Biochemist: The target is a protein adenylyltransferase from Euryarchaeota: MKEYQSIKSQVLALLERELPVLRERYGIKTIGIFGSVSRGEDTPESDLDIIYSFRPEMDTYDNLLDLGDFLEDLFQRKVDLVPEEWMSERFRASVMTEAIFCARERGTA

The starting nanobody, numbered sequentially along its chain, is: EVQLVESGGGLVQPGGSLRLSCAASGFTFSDYYMSWVRQAPGKGLEWVATISEDGDTKDYVDSVKGRFTISRDNAKKSLYLQMNSLRAEDTAVYYCAKSSGYFSISPSRGQGTLVTVSS

Here is the predicted structure of the unmutated complex.
Amino acid sequence: MKEYQSIKSQVLALLERELPVLRERYGIKTIGIFGSVSRGEDTPESDLDIIYSFRPEMDTYDNLLDLGDFLEDLFQRKVDLVPEEWMSERFRASVMTEAIFCARERGTA
Amino acid sequence: EVQLVESGGGLVQPGGSLRLSCAASGFTFSDYYMSWVRQAPGKGLEWVATISEDGDTKDYVDSVKGRFTISRDNAKKSLYLQMNSLRAEDTAVYYCAKSSGYFSISPSRGQGTLVTVSS
Repeated sequence: MKEYQSIKSQVLALLERELPVLRERYGIKTIGIFGSVSRGEDTPESDLDIIYSFRPEMDTYDNLLDLGDFLEDLFQRKVDLVPEEWMSERFRASVMTEAIFCARERGTA
Repeated sequence: EVQLVESGGGLVQPGGSLRLSCAASGFTFSDYYMSWVRQAPGKGLEWVATISEDGDTKDYVDSVKGRFTISRDNAKKSLYLQMNSLRAEDTAVYYCAKSSGYFSISPSRGQGTLVTVSS
């Protein structure tokens, strides 16, 4: 049996490794995961749920699409992109109980 | 091959109405949530509305509730946004987007359609 293991740790490590590119090229202020991958409950078929925010000057539709292309190539998996500011208050509360963010800790150094 | 072509934008007075259309091709339209997003000049990207695959469930950003209605016609592979009681702050380029759920975007490129609300 080929045993599937959650990609949670790999995703978090790759996001941390790529933080300089995400910050400088794509204008990321914050980036994190939520959903099944963040809970370690993902399957090979699970999409990767990404929660993020851009610096205001980088908050364009084209940049969002470019970020999406970069992340799908990086993770070899479909991504769903959710800007922090789009969520309703109820949805945000739910997401934030499980979200794991990478960008905030490193961007202040 | 995924193509989304927005149309129906134009210049309209405050209080007026417009109906936006989005023609989809290159994917199984009925398998996806669809969304409208917009970007006003010099502003960030804003989610406007999302509709489920069968059209039974719809959600909107608070600022457009009661004024905008999202709809879809799966037989015509088309997404619509009826915009009533338009305000100056609704001025933006509007994009339709393929979504896998609420508030999310599965990337697909389109040109958008410009809506200008001006007296």

Structural biologist: All structures and binding effects here are computed, not measured.

Biochemist: How does S100D, in CDR3, affect affinity?

Structural biologist: No discernible effect is predicted. Ser100 hydrogen-bonds to the target's Asp80. Aspartate gives up that bond and sits close to the like charges of target Asp47 and Asp80. New contacts elsewhere may compensate. The starting design remains our reference, the best so far.

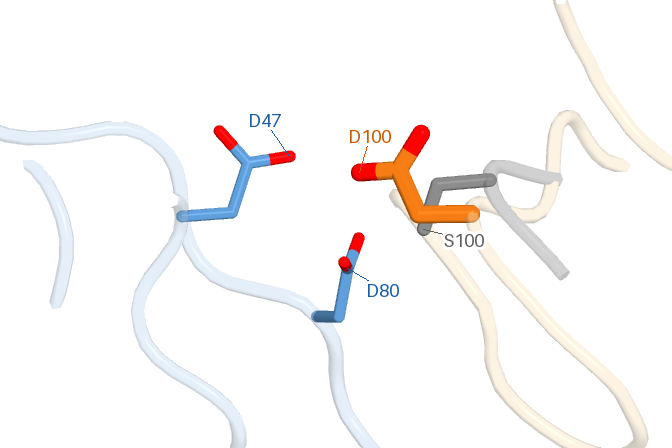
S100D beside target Asp47 and Asp80, with the old side chain gray, the new one orange and target residues blue. Only one of the repeated predictions is pictured each time, with dashes for its possible hydrogen bonds; the text goes by what most predictions agree on, which may be fewer bonds.

Biochemist: Would F103V, S104Y and P107F together mature affinity?

Structural biologist: No, predicted affinity erodes sharply. In the reference, these CDR3 residues touch the target: Phe103 at Trp86, Met87, Ser88 and Phe91, Ser104 at Asp80, and Pro107 at Gly68. The variant cannot be placed reliably, so losing Phe103's ring is only one possible cause.

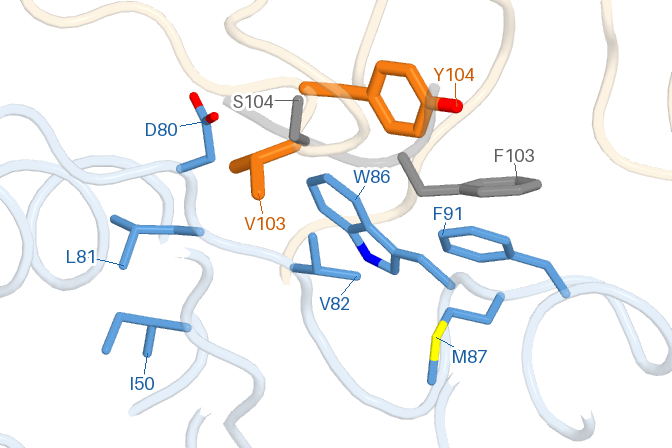
F103V and S104Y laid onto the reference pose, near target Asp80, Trp86 and Phe91.

Biochemist: Is combining Y32E, S104E and P107N favourable or unfavourable?

Structural biologist: Unfavourable, as modelled. Glu104 brings a negative charge beside target Asp80, and Asn107 loses proline's contact with target Gly68. In CDR1, a faint contact between Tyr32 and target Lys78 disappears. Repulsion and lost packing could both contribute.

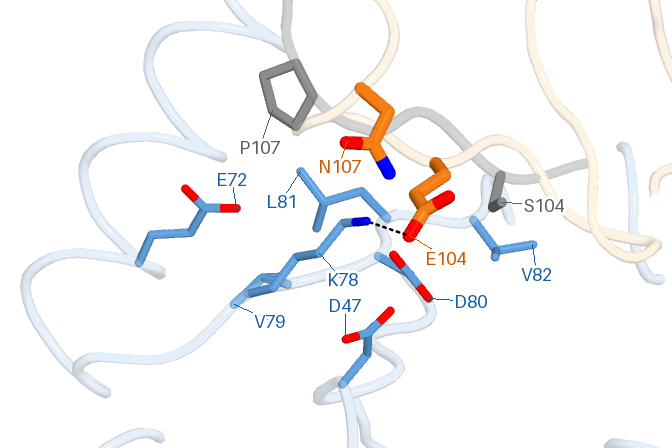
S104E and P107N with target Glu72, Lys78 and Asp80.

Biochemist: S99T, Y102N and I105P: good idea or bad idea for binding?

Structural biologist: Bad idea; predicted binding drops steeply. Ser99 and Tyr102 have no stable target partners, but Ile105 rests against target Leu64 and Trp86 and makes a backbone hydrogen bond with target Leu81. Proline lacks an amide hydrogen and might break that pairing, though the variant's pose is too uncertain to tell.

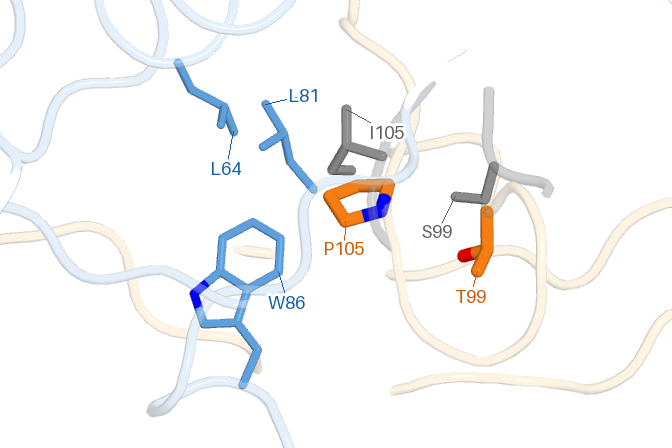
I105P and S99T with target Leu64, Leu81 and Trp86.

Biochemist: Tell me whether P107K affects binding.

Structural biologist: It seems to: modelled binding weakens. Lysine trades proline's contact with target Gly68 for salt bridges to Asp69 and Glu72 on that helix, while binder Ser108 loses its backbone hydrogen bond to target Tyr61. Proline's shape may be worth more here than the added charge pairs.

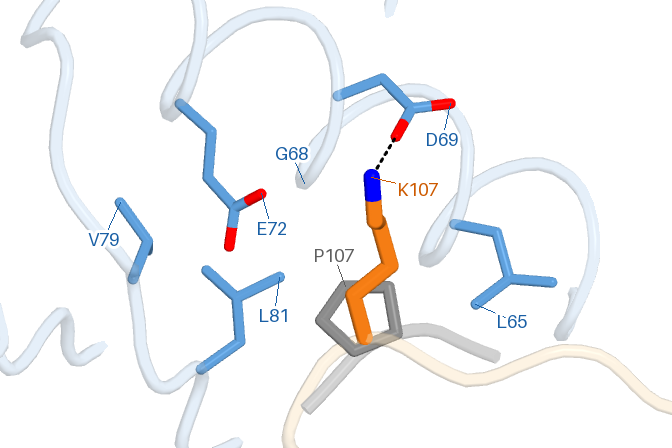
P107K beside target Gly68, Asp69 and Glu72.

Biochemist: Evaluate the effect of S100Y on affinity.

Structural biologist: Computed affinity is about unchanged. Tyrosine lies against target Asp80 instead of hydrogen-bonding to it. Together with the aspartate trial, this suggests that serine's bond is dispensable. The reference keeps Ser100.

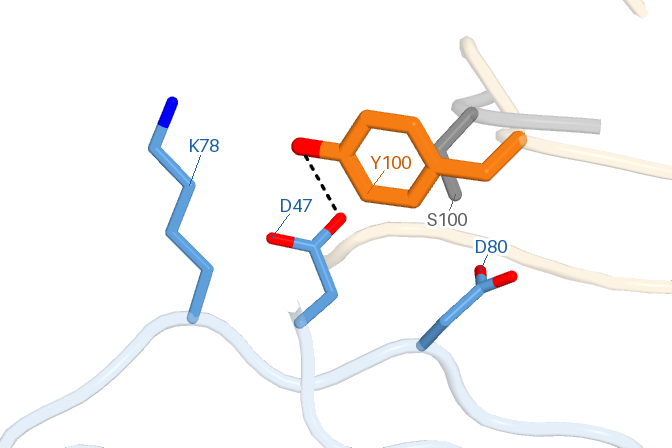
S100Y near target Asp47, Lys78 and Asp80.

Biochemist: Would I105A count as an affinity-maturing mutation?

Structural biologist: No, it erodes predicted affinity. Alanine keeps the backbone bond with target Leu81 but no longer reaches Leu64 and Trp86. Binder Ser104 gains a hydrogen bond to target Asp80, apparently too little to replace that hydrophobic packing.

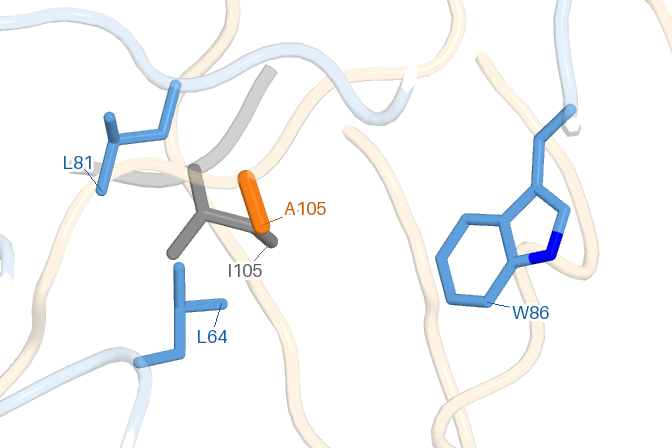
I105A with target Leu64, Leu81 and Trp86.

Biochemist: Is I105P alone favourable or unfavourable?

Structural biologist: Unfavourable in the prediction. Proline still meets target Trp86 but loses Leu64 and the backbone bond with Leu81. The disturbance seems to spread: binder Val37, Leu45 and Phe103 lose contacts with target Tyr61, Asp59 and Met87, respectively.

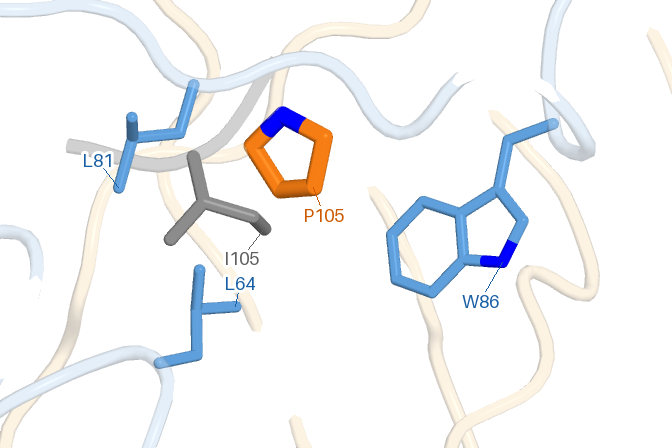
I105P beside target Leu64, Leu81 and Trp86.

Biochemist: S100T, I105L and P107E: good idea or bad?

Structural biologist: Bad idea; expected binding falls a long way. No dependable pose shows what becomes of the old contacts with target Asp80, Leu64, Trp86 and Gly68. Leucine might fit differently from isoleucine, or glutamate might repel target Asp69 and Glu72, but this trial isolates neither.

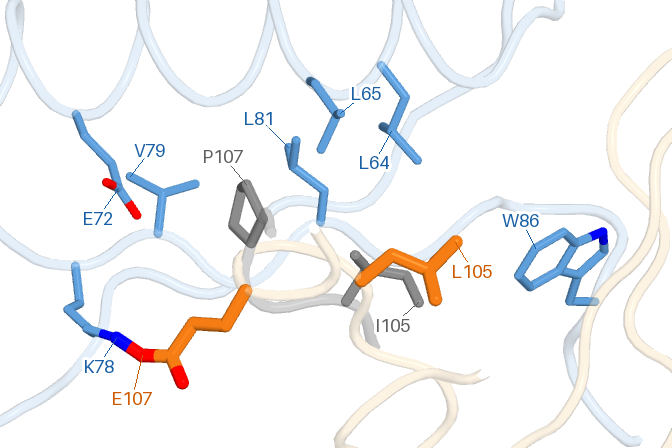
I105L and P107E with target Leu64, Glu72 and Trp86.

Biochemist: Do S30D, K58I and I105P together affect binding?

Structural biologist: They seem to: predicted binding weakens greatly. Ser30 in CDR1 and Lys58 in CDR2 have no lasting target contacts, and the variant's placement is uncertain. I105P is costly alone, but the contacts don't explain the larger loss here.

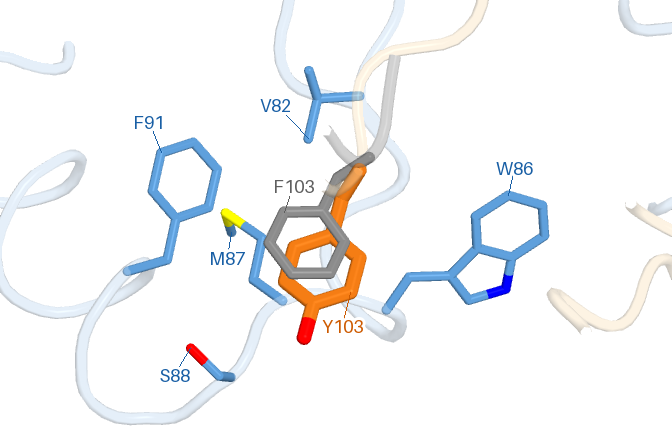
I105P with target Leu64, Leu81 and Trp86.

Biochemist: What do A97Y, F103Y and P107H do to affinity?

Structural biologist: Computed affinity decreases. Position 97 swaps a glancing contact with target Tyr61 for one with Trp86, and Tyr103 keeps phenylalanine's partners. His107 reaches beyond target Gly68 to Leu65, Asp69 and Glu72, hydrogen-bonding to the last. These contacts don't account for the decline.

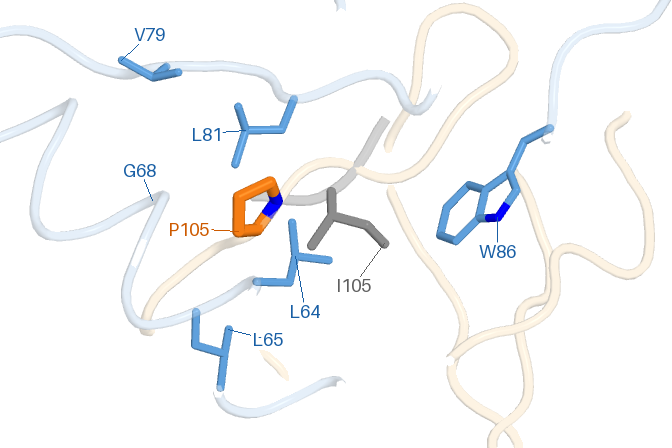
F103Y with target Trp86, Met87, Ser88 and Phe91.

Biochemist: Would G101H mature affinity?

Structural biologist: Yes, it is predicted to. Gly101 has no steady partner, whereas histidine grazes target Phe91. Binder Tyr102 now meets target Phe34, and framework Gln39 hydrogen-bonds to the backbone of target Tyr61. Meanwhile, Ser100 releases target Asp80, and Phe103 releases target Met87 and Ser88. Replacing flexible glycine may help by reshaping CDR3. This becomes the reference.

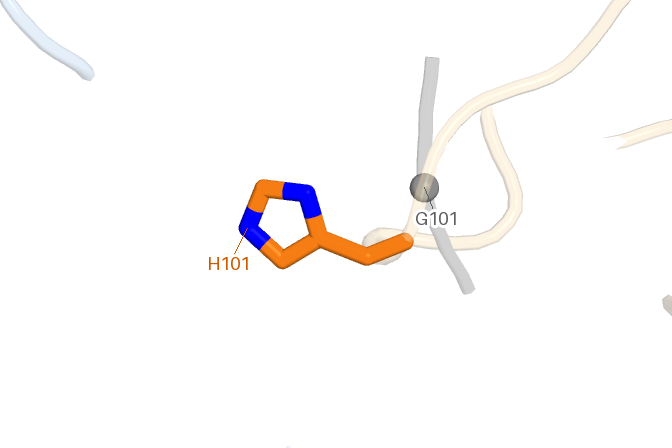
G101H, with the old binder laid onto the new pose.

Biochemist: State whether adding S100H, Y102E and S104G is favourable or unfavourable.

Structural biologist: Favourable, as modelled. Position 100 gains a backbone hydrogen bond to target Asp80. Glu102 exchanges tyrosine's packing against target Phe34 and Val95 for a salt bridge with Arg90. Where Ser104 leans on target Asp80, glycine only skims the strand. Binder Ser99 also bonds to Asp80, while His101 meets target Phe34 and hydrogen-bonds to Asp49. The loop seems better matched to these charged residues, though no single mutation can take the credit. All three join G101H in the reference.

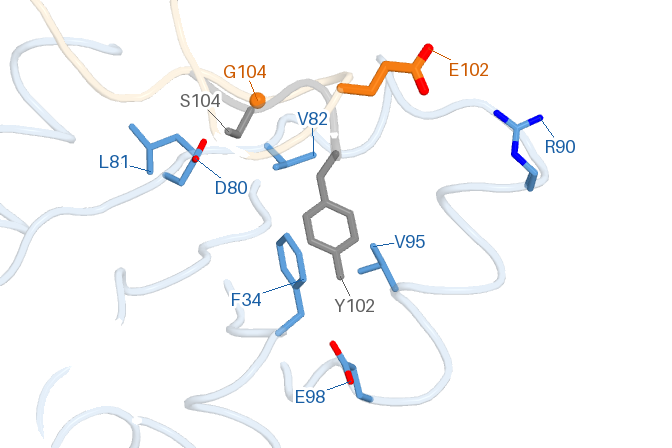
Y102E and S104G with target Phe34, Asp80 and Arg90.

Biochemist: E53Q, D56S and H100L: good idea or bad?

Structural biologist: Bad idea; predicted binding drops. The CDR2 positions, 53 and 56, make no steady target contact before or after. Leu100 touches target Asp47, and binder Ser106 gains a hydrogen bond to target Asp80, but positions 100 and 105 lose their backbone bonds to Asp80. A shifted loop may be responsible.

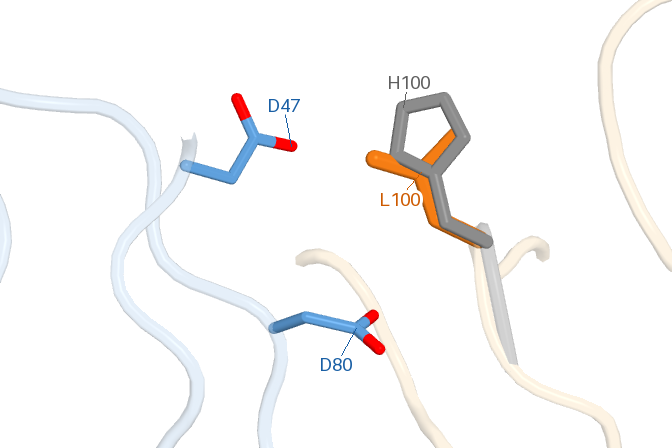
H100L near target Asp47 and Asp80.

Biochemist: Tell me whether S108G affects binding.

Structural biologist: It seems to: computed binding weakens. Ser108 makes a backbone hydrogen bond to target Tyr61, whereas glycine merely brushes Tyr61 and Leu65. Binder Ile105 also loses its backbone bond to target Asp80, so extra flexibility may loosen this end of CDR3.

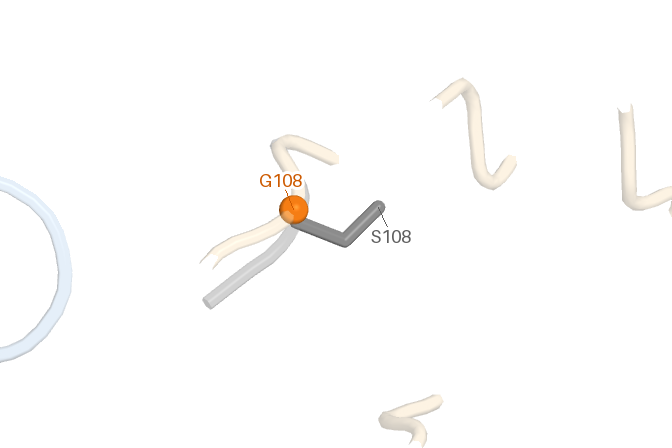
A close-up of S108G in the binder.

Biochemist: Evaluate the effect of F103W on affinity.

Structural biologist: Predicted affinity decreases sharply. In the current reference, Phe103 contacts target Trp86, Met87, Ser88 and Phe91; tryptophan loses Trp86. Binder Ile105 loses its backbone bond to target Asp80, and Pro107 trades target Val79 for Leu65. The larger ring probably displaces the loop.

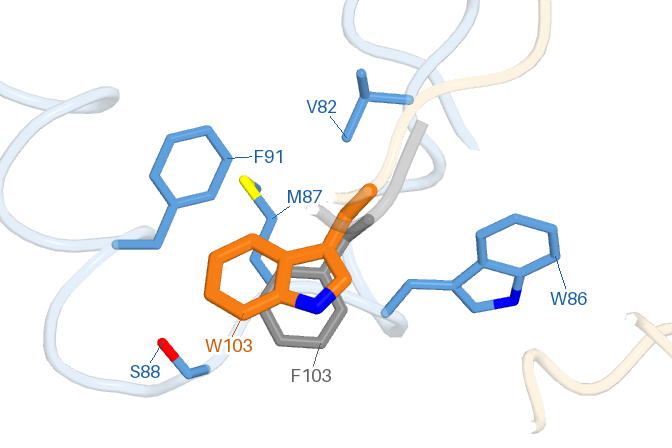
F103W with target Trp86, Met87, Ser88 and Phe91.

Biochemist: Which design is best overall?

Structural biologist: The one carrying S100H, G101H, Y102E and S104G, which is predicted to bind far better than the start: EVQLVESGGGLVQPGGSLRLSCAASGFTFSDYYMSWVRQAPGKGLEWVATISEDGDTKDYVDSVKGRFTISRDNAKKSLYLQMNSLRAEDTAVYYCAKSHHEFGISPSRGQGTLVTVSS

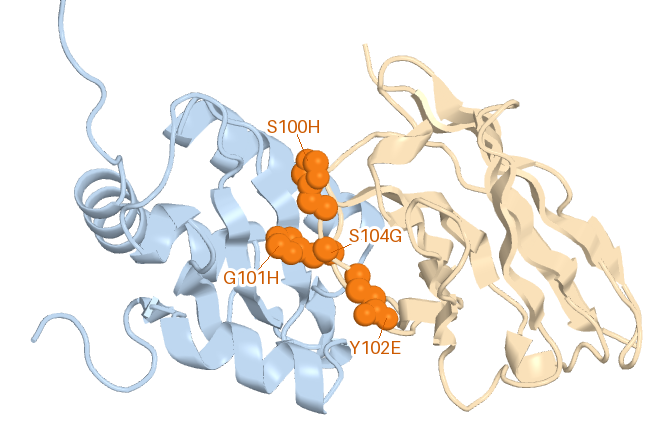
The final complex, with the target pale blue, the binder pale orange and side chains that differ from the start as orange spheres.

Biochemist: What does this target want from a binder?

Structural biologist: The predictions favour hydrophobic packing around target Tyr61 and Trp86, supplied by framework Val37, Leu45, Trp47 and Tyr95, with Arg109 pairing with target Asp66 and Asp69. In CDR3, they favour phenylalanine at 103, isoleucine at 105 with its backbone paired to the target strand, proline at 107 and serine at 108. Histidine at 101 helps on its own. His100, Glu102 and Gly104 help as a set, in a loop that engages target Asp49, Asp80 and Arg90.

They disfavour tryptophan at 103, alanine or proline at 105, lysine at 107 and glycine at 108. Preserving close packing and backbone hydrogen bonds there appears to matter more than adding bulk or salt bridges.